# Side-chain edits in a minibinder against a YkgJ family protein

Target, a YkgJ family cysteine cluster protein from Bacillota (possibly a single domain): MKKKISKKLIYRMYDNAYKSFDRLTPLLFDCGELCNARCCKGKDGMYLFPYEEIFIGSHWENKITHIKNDIPLLICDGICQREHRPLSCRIFPLFPYIIDSKLKVDFDLRAKNICPLQFNDIAEIQIQKKFKRKVYRVFKKLIKNKDIYDFCSRISEEILFLEKFY

Starting binder, 64 residues: MYEYRPDSSYEDFRRDAREAIEELKRRGKEEEARLLEEFLERFEGNEDRLWLRAGYYIMQKLLA

Modelled complex:
């Protein structure tokens, strides 16, 4: 029998996480205007974290699909609802890796050819230190939930597999 | 030739990857072919666009 997390706890977790990035971006200015929102255009999708679909699903009617292993994927079709953008978009281009059972926030290797902030060491220098620190603090709290921890760990293993090719 | 496009599908990627695997084998790059085979198997049926883009980048890199 699958244990069900309360809707109240889901809303508290994700509301707090979302608000942490309302005015905090990877750069001191809106990088979406700099790159013409390349990461948000086209048919690119982003995974939703466990239970996140319950929190934001009503704002993204018919834009959430499920891929292998029932992972919810949000496809925005290049139309950004910035106020309701999912957590993956809010922390992009960073990912909360679980490495050796510890949280490590670093660049998402899947975004290597998408986000100009990931080009070489220069992109890493330009990201605000307070943004990376905030991502770490937010996810340190979120991964106290085992399902979120396990999801981050599984996706970490998938993403780090790409190192074999880079 | 092996380039991600906004209208690329998983089926497009699967076809291109299988062709790339055979080309790598023809060039004697057996380890690269095996790695691409592993990628294809691991992400079978995954419609995530980040993975499709990564897949095309990998094919270009291995065939370079």
């Amino acid at each position: 029998m699958k244990k069900k997390i309360s809707k109240k706890l889901i809303y508290r977790m994700y509301d707090n996480a979302y608000k942490s990035f309302d005015r905090l971006t990877p750069l001191l200015f809106d990088c979406g205007e700099l790159c013409n929102a390349r990461c948000c255009k086209g048919k690119d999708g982003m995974y939703l974290f466990p239970y996140e679909e319950i929190f934001i699903g009503s704002h993204w009617e018919n834009k959430i699909t499920h891929i292998k292993n029932d992972i919810p994927l949000l496809i925005c079709d290049g139309i950004c609802q910035r106020e309701h953008r999912p957590l993956s978009c809010r922390i992009f281009p960073l990912f909360p890796y679980i490495i050796d059972s510890k949280l490590k926030v670093d660049f998402d290797l899947r975004a290597k050819n998408i986000c100009p902030l990931q080009f070489n060491d220069i992109a890493e220098i330009q990201i605000q230190k307070k943004f990376k620190r905030k991502v770490y603090r937010v996810f340190k709290k979120l991964i106290k939930n085992k399902d979120i921890y396990d999801f981050c760990s599984r996706i970490s293993e998938e993403i780090l597999f790409l190192e074999k090719f880079y | 030739m092996y380039e991600y496009r906004p209208d690329s599908s998983y089926e497009d990627f699967r076809r291109d990857a299988r062709e790339a695997i055979e080309e790598l084998k023809r060039r004697g790059k057996e380890e690269e072919a095996r790695l691409l085979e592993e990628f294809l198997e691991r992400f079978e049926g995954n419609e995530d666009r980040l993975w499709l883009r990564a897949g095309y980048y990998i094919m270009q890199k291995l065939l370079a």

The site combined a helical face of the target, bearing E158, F161, L162 and F165, with loops containing D44, Y47, R110 and I114. The binder met it mainly through helices 2 and 3 and their connecting loop. All structures and binding outcomes here were computed, and none was measured. Every edit refers to the binder and was made on the current lead, initially the starting design.

## 1. R42→F and L50→I

R42 in helix 2 lay against target F161, and L50 in helix 3 against target M46 and R110. Predicted binding was essentially unchanged, so the starting design stayed. The pose shifted: F42 reached target E158 and F161, and I50 met target D44, Y47, L73 and R110. Binder F43 lost its contacts with the helical face, possibly offsetting any gain.

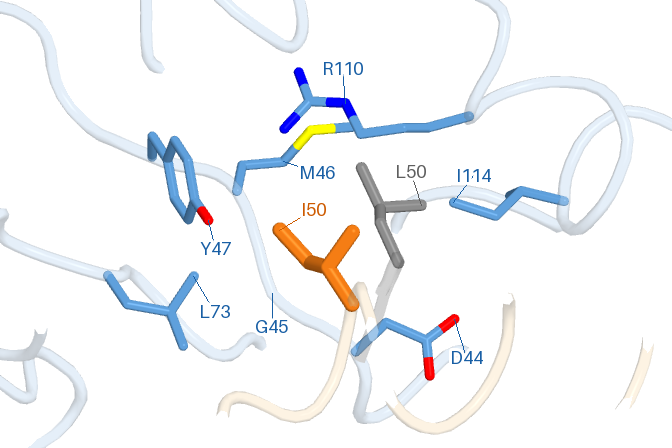
L50→I near target D44, Y47, L73 and R110, with the old side chain gray, the new one orange and target residues blue. The close-ups each come from a single predicted structure, whose polar contacts are dashed; the discussion ignores those that don't recur across predictions.

## 2. L35→I, E41→R and R42→Q

In helix 2, L35 touched target F165, R42 touched target F161, and E41 had no consistent partner. The variant ranked lower and was dropped. The complex could not be modelled reliably, so no particular edit could be blamed.

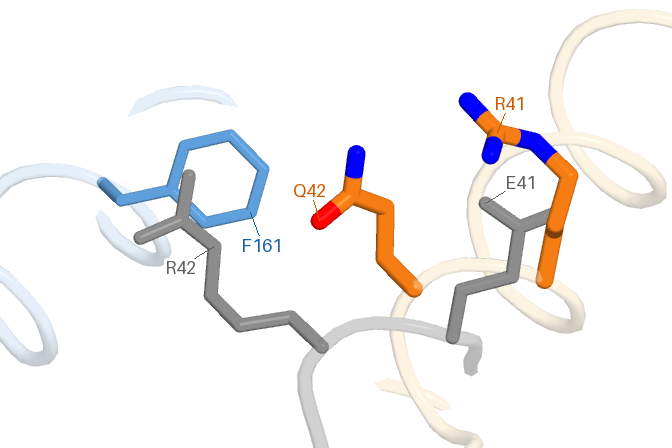
R42→Q and E41→R near target F161.

## 3. F39→D, D48→F and W51→H

F39 in helix 2 rested on target F161, L162 and F165. Loop residue D48 touched target Y47 and L73 and paired with R110. W51 in helix 3 hydrogen-bonded to target Y47 and contacted R110, E158, I159 and L162.

The combination was predicted to diminish binding and was discarded. Its placement was uncertain. Giving up hydrophobic packing and a salt bridge together was a plausible, though unproven, cause.

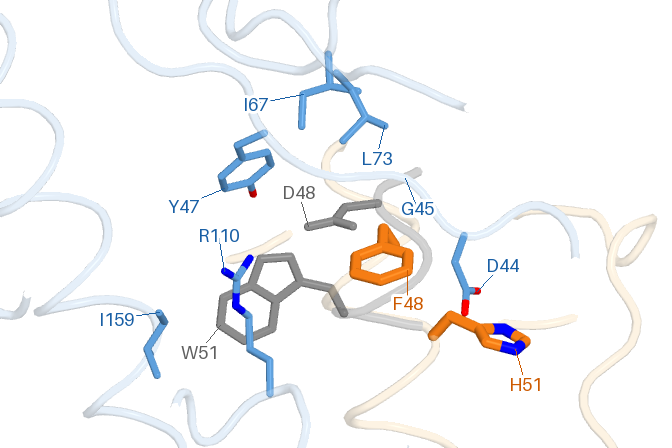
D48→F and W51→H, overlaid on the earlier pose, with target Y47, R110 and I159.

## 4. I58→A and L62→K

Both helix 3 residues leaned on target F165. The edits were predicted to be tolerated, without displacing the current lead. Both replacements still touched F165, and K62 hydrogen-bonded to the backbone of target K164, suggesting that this edge did not require bulky hydrophobic residues.

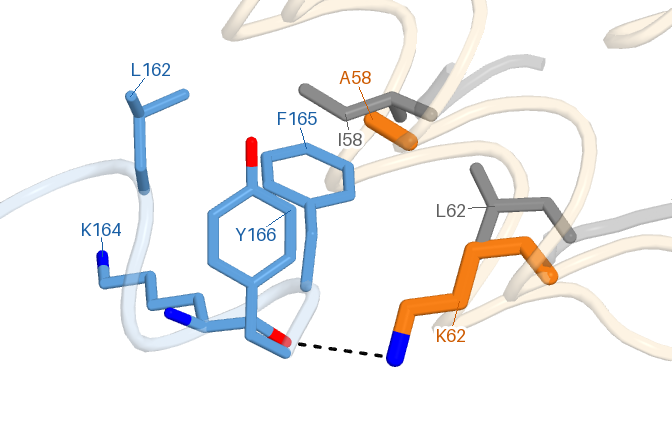
L62→K and I58→A near target K164 and F165.

## 5. L50→Y

L50 sat against target M46 and R110. Computed binding held level, and leucine was retained. Tyrosine added contacts with target Y47, F92 and I114, but binder N46 and W51 lost their hydrogen bonds to Y47. The position apparently had room for a ring without profiting from it.

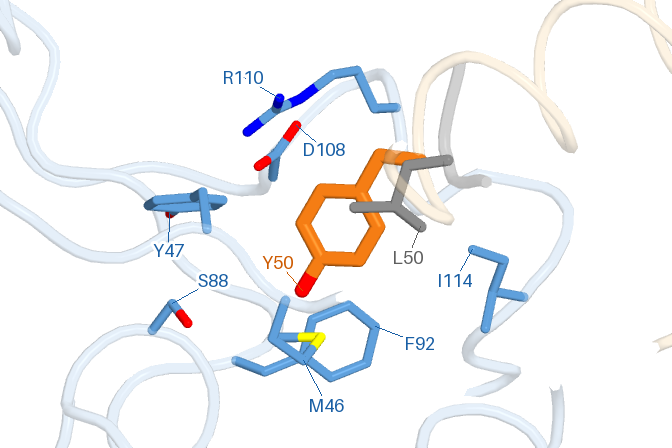
L50→Y among target M46, Y47, F92, R110 and I114.

## 6. R42→K and E47→R

R42 contacted target F161, while loop residue E47 only grazed target I67. The variant was a better predicted binder and became the current lead.

K42 lay against target E158 and F161, and R47 settled on target I67, despite the like charge of target K68 nearby. Hydrogen bonds from binder N46 and W51 to target Y47 disappeared. Replacing a glutamate on this side of the site, near acidic target D44, may have helped, but the edits were not separated.

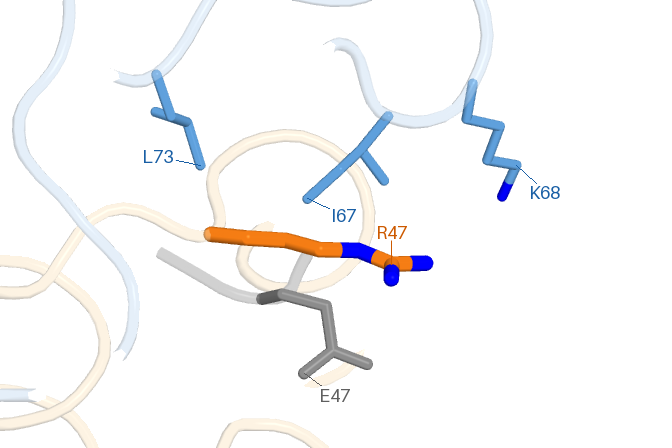
E47→R beside target I67, K68 and L73.

## 7. L52→I and R53→K

In helix 3, L52 brushed target D44, and R53 touched target I114 while lying near the positively charged R38. Computed binding went up, and both edits were carried forward.

I52 packed against target D44. K53 kept the I114 contact and hydrogen-bonded to the backbone of target R38, C39 and K41, while binder R47 gained a salt bridge with D44. Lysine's compact ammonium group may have suited this cluster of backbone carbonyls, though either edit could have contributed.

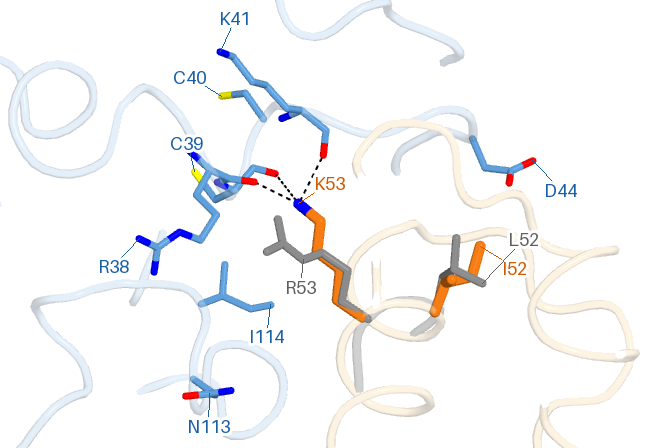
R53→K and L52→I near target R38, C39, K41, D44 and I114.

## 8. W51→M

W51 now lay against target R110, E158, I159 and L162. This edit was predicted to boost binding and was adopted. Methionine touched only R110 and L162, while binder F43 gained contact with L162. A slimmer, flexible hydrophobic chain perhaps let its neighbors fit the target better.

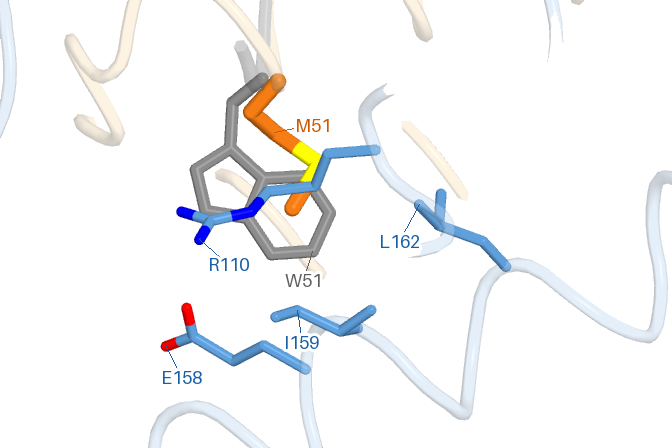
W51→M among target R110, E158, I159 and L162.

## 9. K42→H, I52→V and K53→P

K42 touched target F161, and I52 touched target D44. K53 contacted target I114 and bonded to the backbone of R38 and K41. The variant ranked far lower and was set aside.

H42 met target E158 and F161, V52 scarcely reached D44, and P53 retained only the I114 contact. Proline cannot donate those hydrogen bonds and tends to distort helices, making it a likely but unisolated cause.

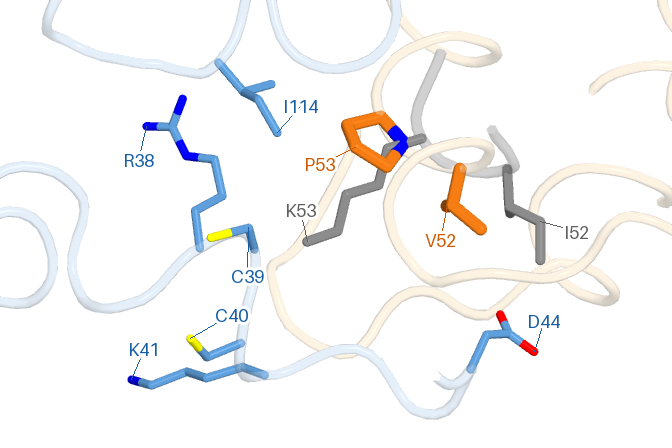
K53→P and I52→V near target R38, K41, D44 and I114.

## 10. K42→A and G45→Q

K42 lay on target F161, and loop residue G45 made glancing contact with target Y47 and K68. Computed binding fell sharply, and neither edit was kept.

A42 had no consistent partner, Q45 only skimmed target I67 and K68, and binder R47 lost its salt bridge with target D44. Shortening residue 42 may have cost packing, or the loop may have needed glycine's backbone freedom.

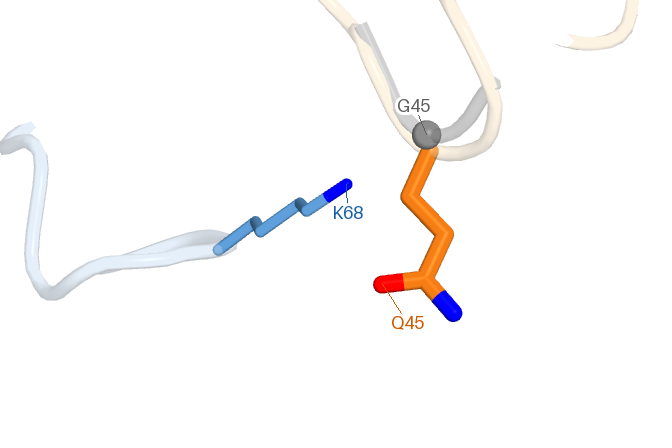
G45→Q near target K68.

## 11. L35→Q

L35 in helix 2 contacted target F165. The variant ranked about level with the current lead, which stood. Glutamine preserved the contact, suggesting that this position could accept a polar side chain.

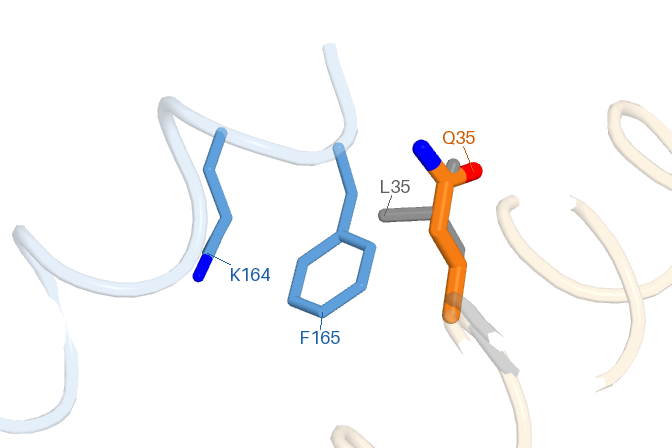
L35→Q beside target K164 and F165.

## 12. F39→R

F39 packed against target L162 and F165. The edit was predicted to be severely damaging and was rejected. No dependable pose emerged, as in variant 3, which carried aspartate here. This hydrophobic patch probably accommodated charge of either sign poorly.

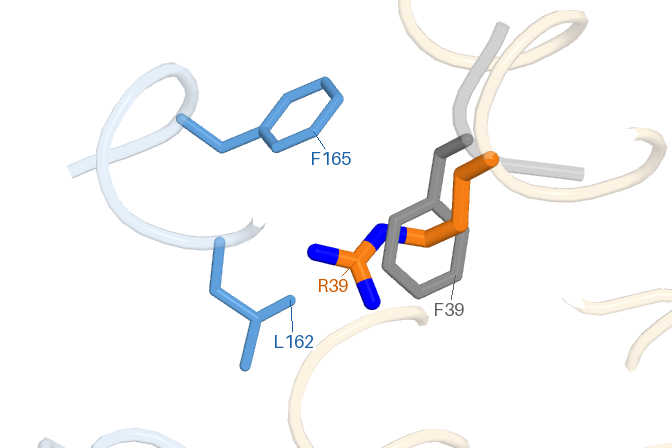
F39→R, overlaid on the earlier pose, with target L162 and F165.

## 13. S9→H and D48→S

S9, in an N-terminal loop, lightly touched target K43 and D44. D48 contacted target Y47 and formed a salt bridge with R110. The result was a poorer predicted binder and was not retained.

H9 packed on target K43, and S48 kept the Y47 contact but not the salt bridge. Losing that charge pair was a plausible cause, consistent with variant 3, although D48 was never changed alone.

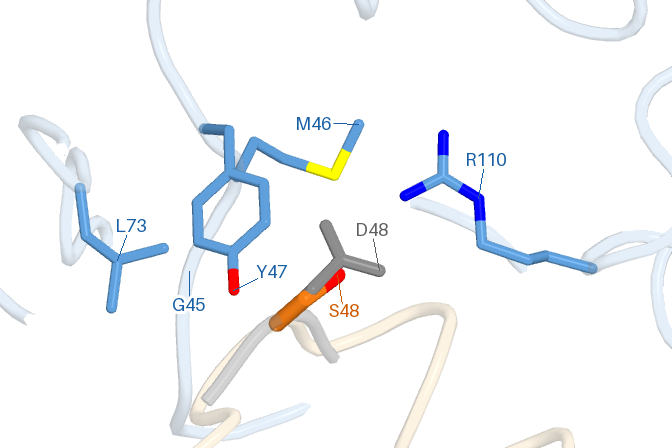
D48→S near target Y47 and R110.

## 14. D12→T, N46→T and M59→I

Loop residue N46 hydrogen-bonded to target E158. D12 in helix 1 and M59 in helix 3 had no lasting target contact. Together the edits were predicted to be advantageous, giving a new current lead.

None of the replacements touched the target consistently, although binder Y4 gained contact with target G42 and a hydrogen bond to the K43 backbone. The contacts did not clearly explain the gain, which may have been indirect.

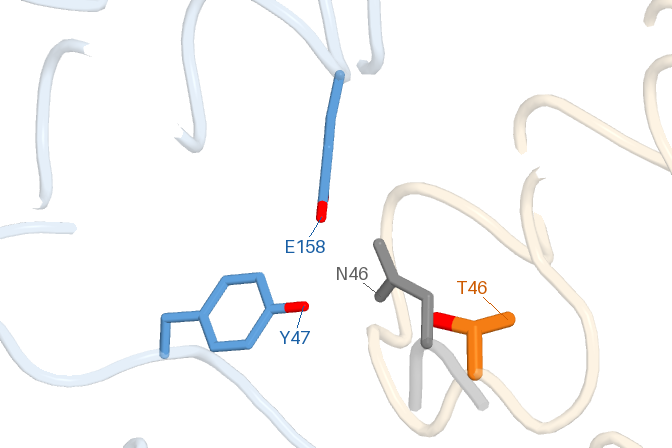
N46→T near target Y47 and E158.

## 15. R47→N

R47 touched target D44 and I67, formed a salt bridge with D44, and shared a backbone hydrogen bond with target G45. Computed binding went down steeply, so arginine stayed.

Asparagine kept only the I67 contact, and binder Y4 and P6 lost their hydrogen bonds to target K43. This single edit suggested that arginine's reach and positive charge helped secure the target loop, in keeping with variant 6.

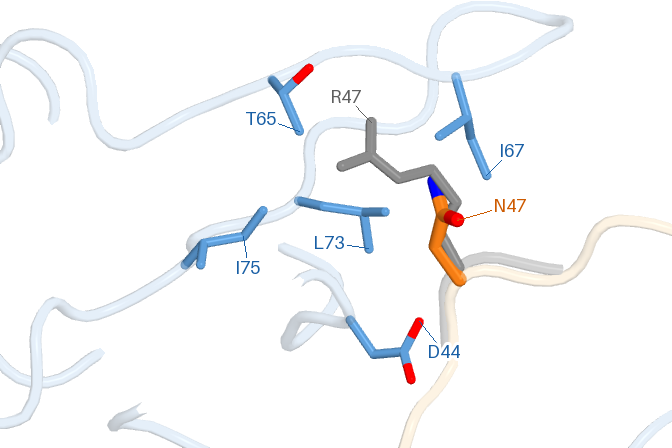
R47→N near target D44, I67 and L73.

## 16. S9→T, E19→A and Y57→A

S9 now rested on target K43, E19 in helix 1 had no regular partner, and Y57 in helix 3 contacted target K112, N113 and Y166. The ranking hardly moved, and the edits were not adopted. T9 still touched K43, A19 stayed out of contact, and A57 met only N113. The tyrosine's wider contacts therefore appeared dispensable in this combination.

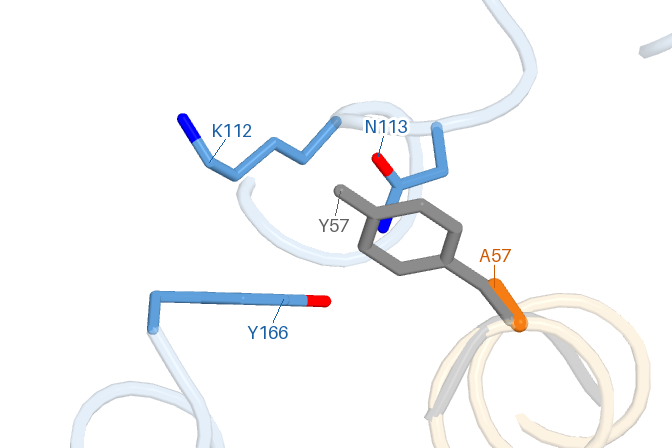
Y57→A near target K112, N113 and Y166.

## 17. S9→T

S9 lay against target K43. On its own, this edit was predicted to be neutral, leaving the current lead in place. Threonine made the same contact, as expected of a similar small hydroxyl-bearing residue.

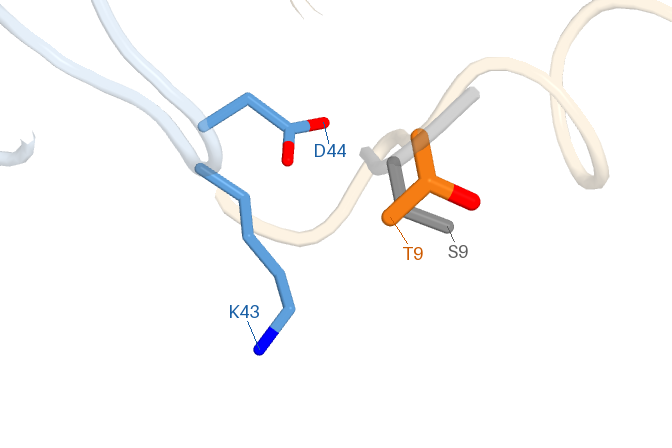
S9→T beside target K43 and D44.

## The final design and what the target favors

Variant 14 was the best overall, ranking far above the start with a confidently predicted interface. It carried D12→T, R42→K, N46→T, E47→R, W51→M, L52→I, R53→K and M59→I.

Final binder: MYEYRPDSSYETFRRDAREAIEELKRRGKEEEARLLEEFLEKFEGTRDRLMIKAGYYIIQKLLA

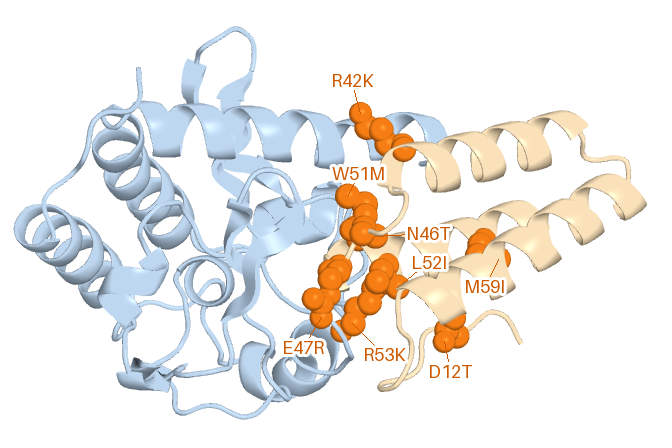
The final complex, with the target pale blue, the binder pale orange and side chains that differ from the start as orange spheres.

On the helical face, the predictions favored hydrophobic packing: binder F39 against target L162 and F165, and methionine rather than tryptophan at binder position 51, beside target R110 and L162. Binder K42 covered target F161 and paired with E157. Binder F43 also lay on F161 but was never edited.

Along the target loops, the predictions favored complementary charges and backbone hydrogen bonds. Binder R47 paired with target D44 and had the most direct support. Binder D48 paired with target R110, and binder K53 bonded to the backbone of target R38 and K41, though both were tested only alongside other edits. Binder R49, never varied, also bonded extensively to the target backbone.

Binder positions 9, 35, 50, 57, 58 and 62 each accepted at least one replacement without predicted gain or loss. The predictions argued most clearly against a charged residue at 39 and a short neutral one at 47. Combined edits also cautioned against removing the acid at 48, placing proline at 53, or truncating 42 while replacing G45.